The binder covers a largely helical surface of its target, a sensor of an ECF-type sigma factor from Bacteroidota, where hydrophobic side chains lie among lysines, arginines and glutamates. The binder itself is a 90-residue miniprotein with three helices. All structures and binding outcomes described here come from computer prediction, and none has been measured.

Target sequence: MKKIFLLFGFITFATLLTEAQVTGNERIGEKIRSLEIGYLTKQLQLTPQEAEKFWPVFNQYRKETRAIMLDEKLTDQLEIDQKLLDVRKKYKKNFTAILGADRAQEVYDSEDRFKALVRKEMNRRIKARQERKNN

Starting binder sequence: SDEELAEEVQELMQEFANEAESVVDEMMERMRNAGDEEKLELIEEMFERIYEHMEEFERRVERVARRASPPLRERIRRIVEFFLRFYFYL

Each candidate makes one substitution in the current lead, meaning the best binder so far, and is compared with it. The starting design is the first lead.

## Candidate 1: F82T

Is F82T predicted to enhance binding? No, it reduces predicted binding sharply. In the binder's third helix, F82 rests against the target's L70 and E72. With threonine, the complex cannot be modelled reliably, perhaps because so short a side chain cannot cover the same surface.

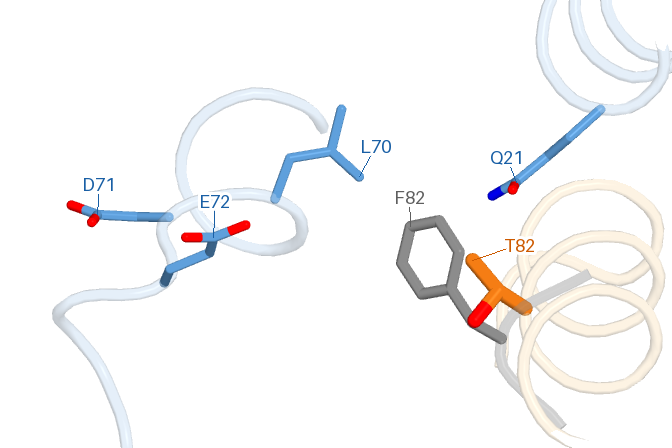
F82T near target Q21, L70, D71 and E72, with the old side chain gray, the new one orange and target residues blue. In every panel, a dashed line is a polar contact in that particular model; the text follows the consensus of the predictions, so the two can differ.

## Candidate 2: F82N

Would the binder be expected to bind better or worse after F82N? Far worse. Again the ring that meets target L70 and E72 is gone, and no dependable pose emerges. Asparagine, like threonine, is small and polar, which suggests that this spot needs size, hydrophobicity or both.

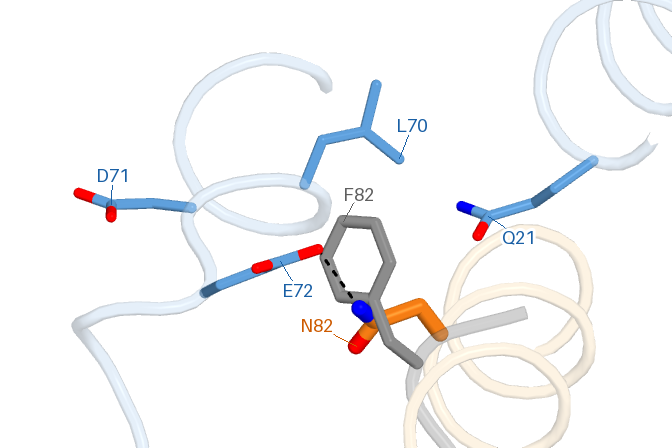
F82N near target Q21, L70, D71 and E72.

## Candidate 3: Y89F

Suppose we need a binder at least as good as the current lead: does Y89F clear that bar? No, its predicted binding falls short. Y89, in the binder's tail, touches target M69 and hydrogen-bonds to target Q77. Phenylalanine keeps the M69 contact but has no hydroxyl, so the lost hydrogen bond is the likely cost in this lead.

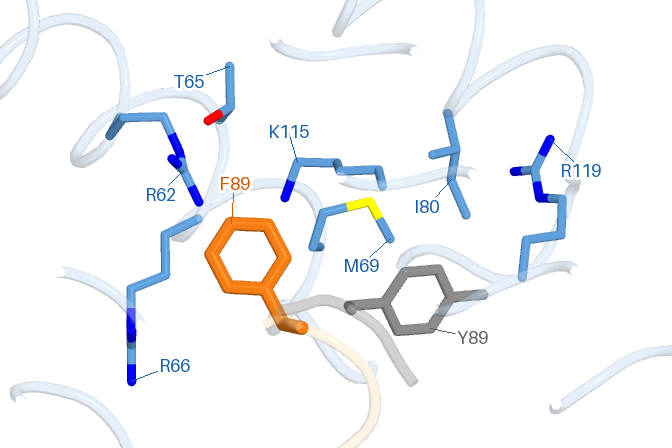
Y89F among target residues including R62, R66 and M69.

## Candidate 4: Y87V

Does Y87V strengthen predicted binding? No, it weakens it greatly. From the third helix, binder Y87 lies against target N25 and I28 and hydrogen-bonds to N25. Valine has neither the reach nor the hydroxyl, which may be why the variant finds no reliable placement.

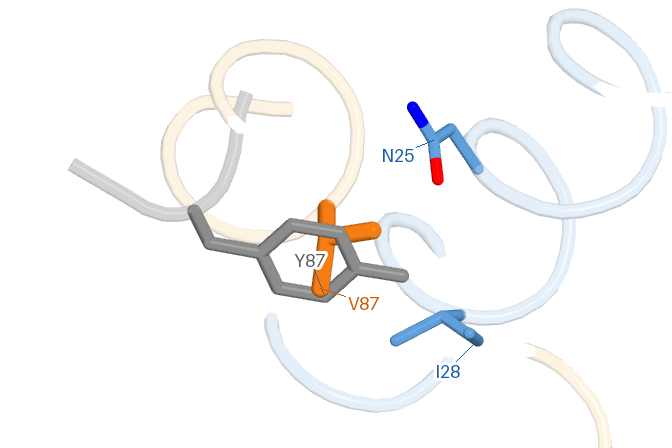
Y87V overlaid on the earlier pose, with target N25 and I28.

## Candidate 5: F86Y

Should binding be better or worse after F86Y? Neither, it is predicted to be similar. In the third helix, binder F86 contacts target N25, I28 and G29, whereas tyrosine contacts N25 and L70. Other contacts come and go elsewhere. The site seems to accept either ring, and the lead keeps phenylalanine.

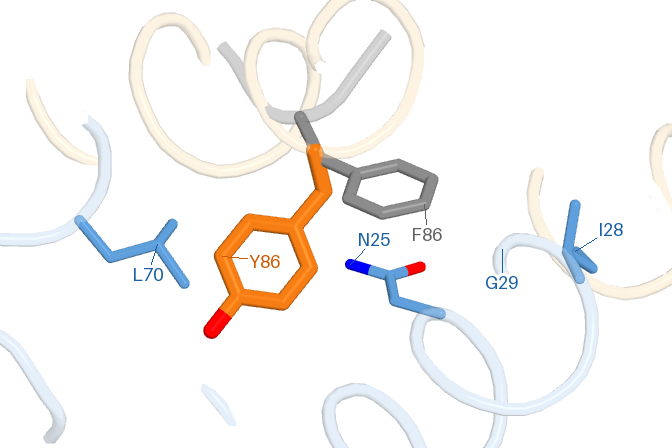
F86Y with target N25, I28, G29 and L70.

## Candidate 6: F82W

Does F82W measure up to the current lead? Yes, it matches it in the prediction, without replacing it. Tryptophan keeps the contact with target E72, reaches T18 and V22, and hydrogen-bonds to the backbone of L70. Set beside threonine and asparagine, this suggests that a large ring is what position 82 needs, although enlarging it further brings no clear gain.

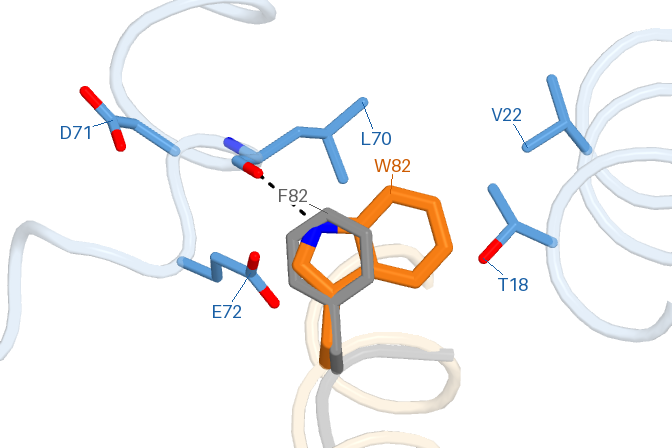
F82W with target T18, V22, L70, D71 and E72.

## Candidate 7: Y51G

Is Y51G expected to enhance binding? No, it lowers predicted binding. Y51, in the binder's second helix, lies across target V118, E121 and R125, while glycine only grazes R125. Losing that coverage probably explains the drop, and glycine may also loosen the helix.

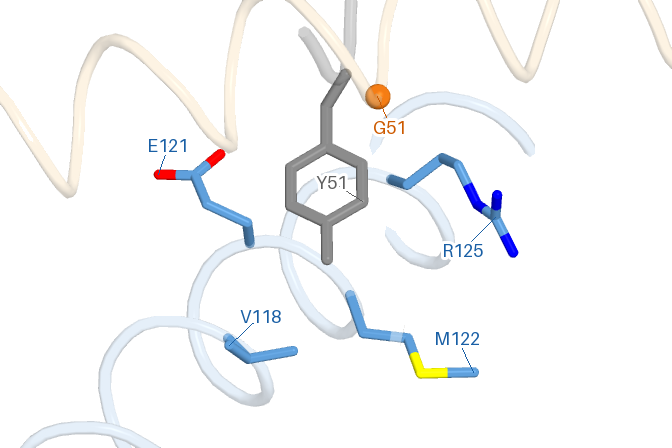
Y51G with target V118, E121, M122 and R125.

## Candidate 8: M13L

Would M13L make predicted binding better or worse? Neither, it stays about level. In the first helix, binder M13 touches target Q21. Leucine keeps that contact and adds target L17, but exchanging these similarly sized hydrophobic residues seems to matter little. Methionine stays.

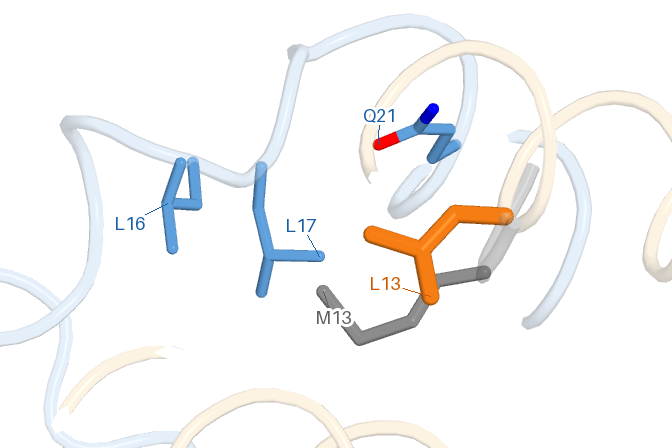
M13L with target L16, L17 and Q21.

## Candidate 9: A17F

Is the A17F variant at least as good as the current lead? No, it is predicted to bind less well. Binder A17, in the first helix, just brushes target I28. Phenylalanine meets target A20, Q21 and G24, while binder E21 loses its contact with I28. The ring may be wedging apart helices that otherwise sit close.

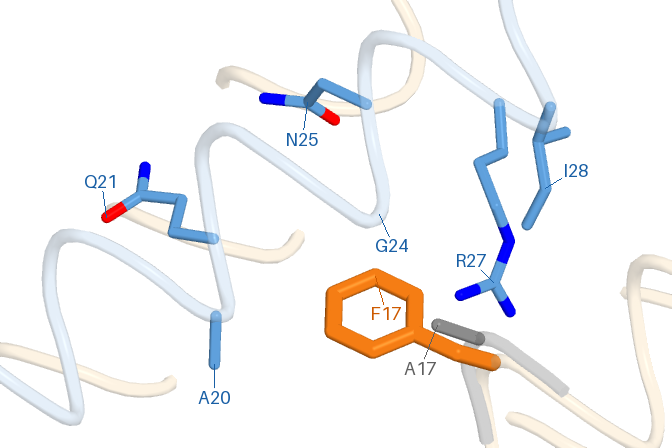
A17F with target A20, Q21, G24, N25, R27 and I28.

## Candidate 10: E58A

Does E58A improve predicted binding? No, it reduces it. Binder E58, in the second helix, forms a salt bridge with target R125. Alanine makes no lasting contact with the target and the binder shifts position, so the charge pair may help hold this end of the helix in place.

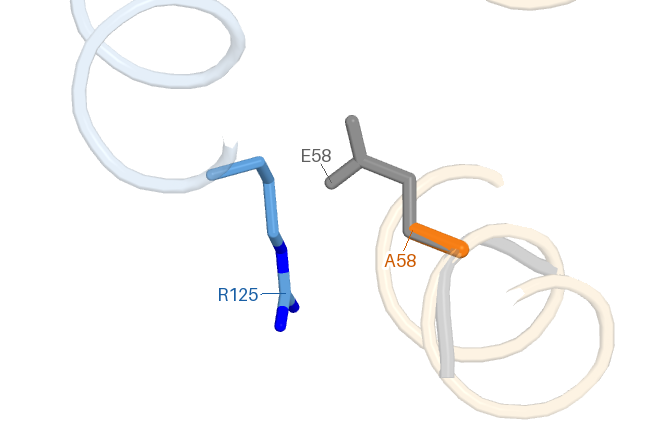
E58A and target R125, with the old binder overlaid on the new pose.

## Candidate 11: A6L

Is binding expected to be better or worse with A6L? Much worse. Binder A6, early in the first helix, has no consistent contact with the target, yet leucine leaves the complex without a trustworthy pose. The contacts do not explain this result.

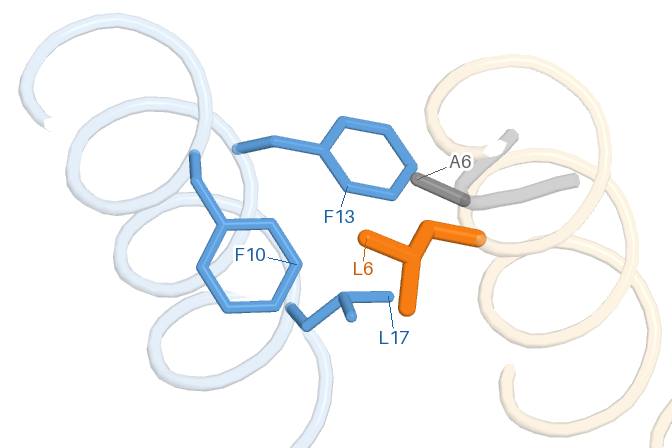
A6L near target F10, F13 and L17.

## Candidate 12: Y89K

Does Y89K reach the standard of the current lead? No, its predicted binding falls far short. The tyrosine that meets target M69 and Q77 is gone, and the binder's placement becomes uncertain. Phenylalanine costs less here, so a plausible added problem is lysine's positive charge near target arginines such as R66.

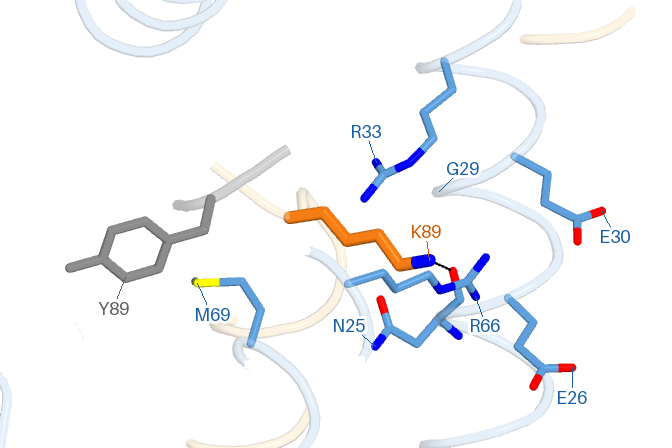
Y89K among target residues including E30, R33, R66 and M69.

## Candidate 13: R85G

Is R85G predicted to enhance binding? No, it brings a steep decline. From the third helix, binder R85 hydrogen-bonds to the backbone of target M69, D71 and L74. Arginine suits such a cluster because it can donate to several carbonyls at once. Glycine cannot, and may also weaken the helix; either could explain why no credible pose is found.

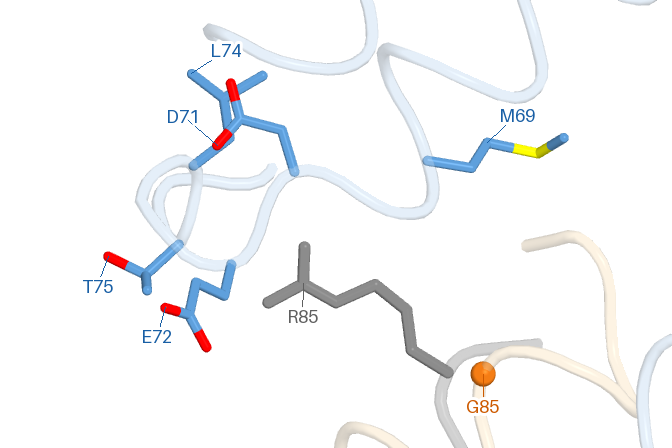
R85G overlaid on the earlier pose, with target M69, D71, E72, L74 and T75.

## Candidate 14: A20V

Would the binder fare better or worse after A20V? Worse, according to the prediction. In the first helix, binder A20 hardly reaches target I28, and valine makes fuller contact with it. Meanwhile binder F47 trades target I32 for F114. The extra bulk may disturb the fit nearby, so a new contact need not be a net gain.

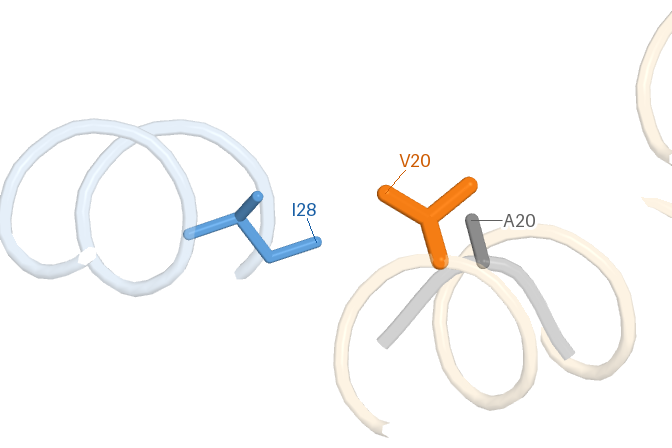
A20V with target I28.

## Candidate 15: L40F

Does L40F hold its own against the current lead? Yes, predicted binding is about equal. Binder L40, in the second helix, touches target Y39, and phenylalanine adds R113 and L117. Elsewhere, binder M46 gains target I32 while binder Y51 loses target R125. The changes may offset one another, and leucine is retained.

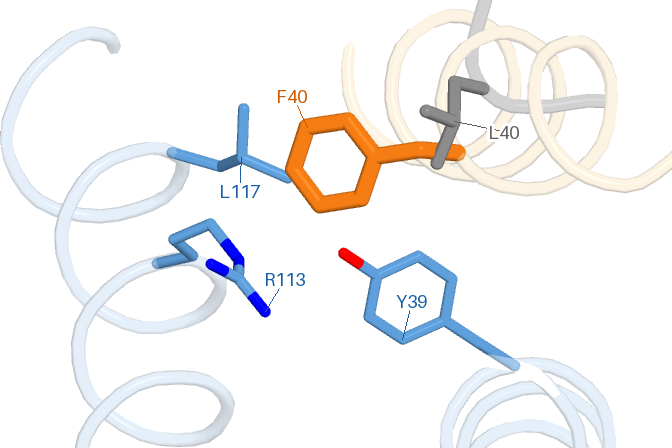
L40F with target Y39, R113 and L117.

## Candidate 16: F47W

Does F47W enhance binding in the prediction? Yes, it does. In the second helix, binder F47 sits against target I32 and V118. Tryptophan keeps both, adds L117 and hydrogen-bonds to the backbone of F114. A broader ring with an NH donor appears to suit this hydrophobic patch, even though the salt bridges from binder D36 and E44 to target K42 and K120 are lost. This candidate becomes the current lead.

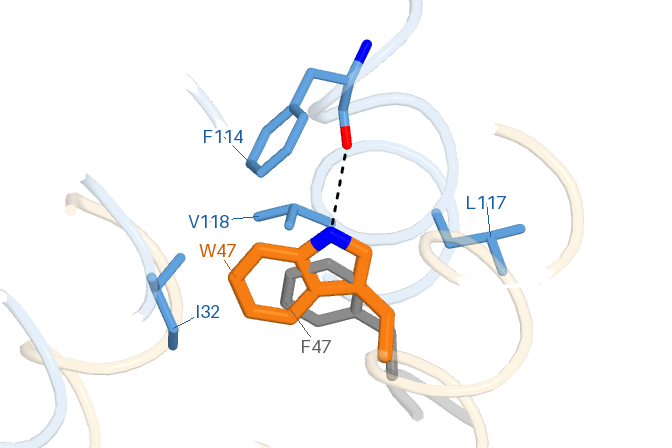
F47W with target I32, F114, L117 and V118.

## Candidate 17: Y51G

With W47 in place, would binding be better or worse after Y51G? The prediction is worse. Binder Y51 now contacts target V118 and E121. Glycine gives up both and makes a backbone hydrogen bond to target R125, while binder D36 regains its salt bridge to target K42. These gains apparently cannot replace the ring, so Y51 stays.

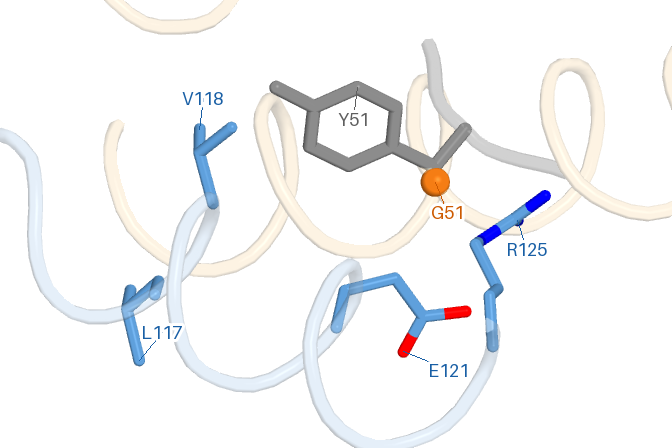
Y51G with target L117, V118, E121 and R125.

## Candidate 18: Y89V

Does Y89V clear the bar set by the current lead? Yes, and it is predicted to surpass it. In this lead, binder Y89 touches target M69 and M122, without the earlier hydrogen bond to Q77. Valine instead contacts target L70 and hydrogen-bonds through its backbone to target R66, while binder R85 gains a hydrogen bond to the L70 backbone.

A compact, uncharged residue may let the tail settle more snugly. Phenylalanine and lysine were tried while tyrosine still had its hydrogen bond, so the comparison with them is indirect. The current lead now carries both F47W and Y89V.

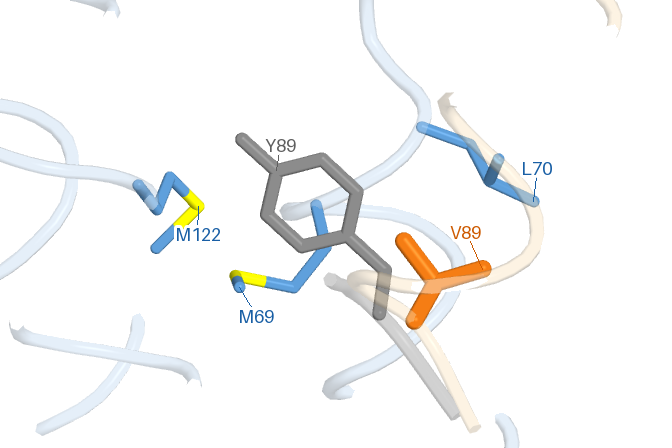
Y89V with target M69, L70 and M122.

## Candidate 19: E21D

Is E21D expected to enhance binding? No, predicted binding is essentially unaltered. In the first helix, binder E21 forms salt bridges with target R27 and K31 and touches I28. Aspartate preserves all of these, suggesting that either acid has enough reach. Glutamate is kept.

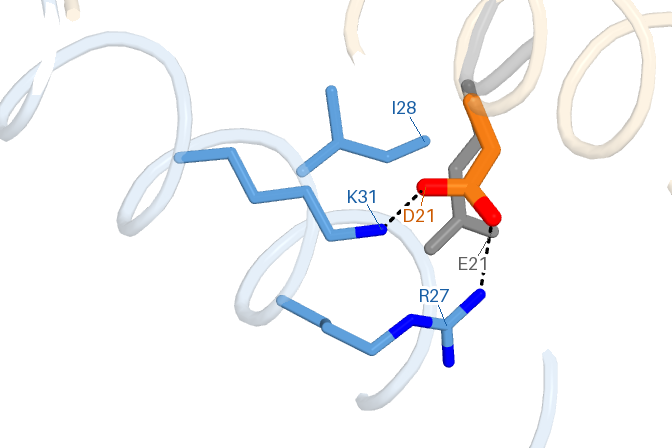
E21D with target R27, I28 and K31.

## What this target favors

The best design overall is candidate 18, which combines F47W and Y89V. It has a confidently modelled interface and is predicted to bind far better than the starting design.

Final binder sequence: SDEELAEEVQELMQEFANEAESVVDEMMERMRNAGDEEKLELIEEMWERIYEHMEEFERRVERVARRASPPLRERIRRIVEFFLRFYFVL

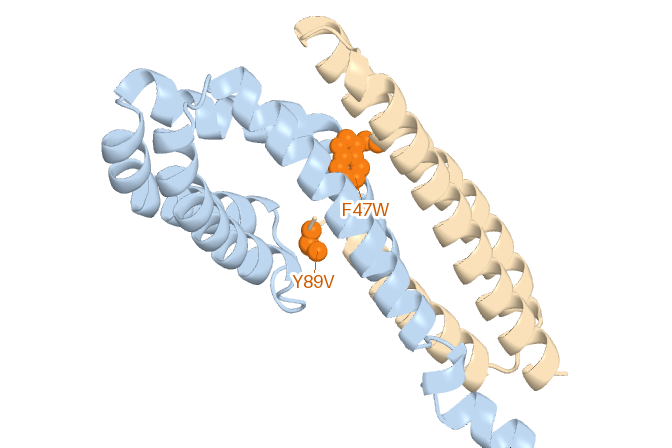
The final complex, with the target pale blue, the binder pale orange and the side chains that differ from the start as orange spheres.

The predictions favor aromatic side chains at the heart of the interface. Binder position 47 prefers tryptophan to phenylalanine against target I32, F114, L117 and V118, with Y51 covering V118 and E121 nearby. In the third helix, position 82 accepts phenylalanine or tryptophan, position 86 accepts phenylalanine or tyrosine, and Y87 supplies both a ring and a hydrogen bond at target N25. Alongside W47, the tail does better with valine at 89, against target L70.

They also favor well-placed charges: binder R85 at the target backbone around L70, binder E58 opposite target R125, and either acid at binder position 21 facing target R27 and K31. Binder positions 13 and 40 tolerate the hydrophobic alternatives tried.

The changes to avoid, on these predictions, are small polar residues at binder position 82, valine at 87, glycine at 51 or 85, alanine at 58 and lysine at 89. The binder's alanines at 6, 17 and 20 are best left small, since each larger replacement tried lowers predicted binding, even where it adds contact with the target.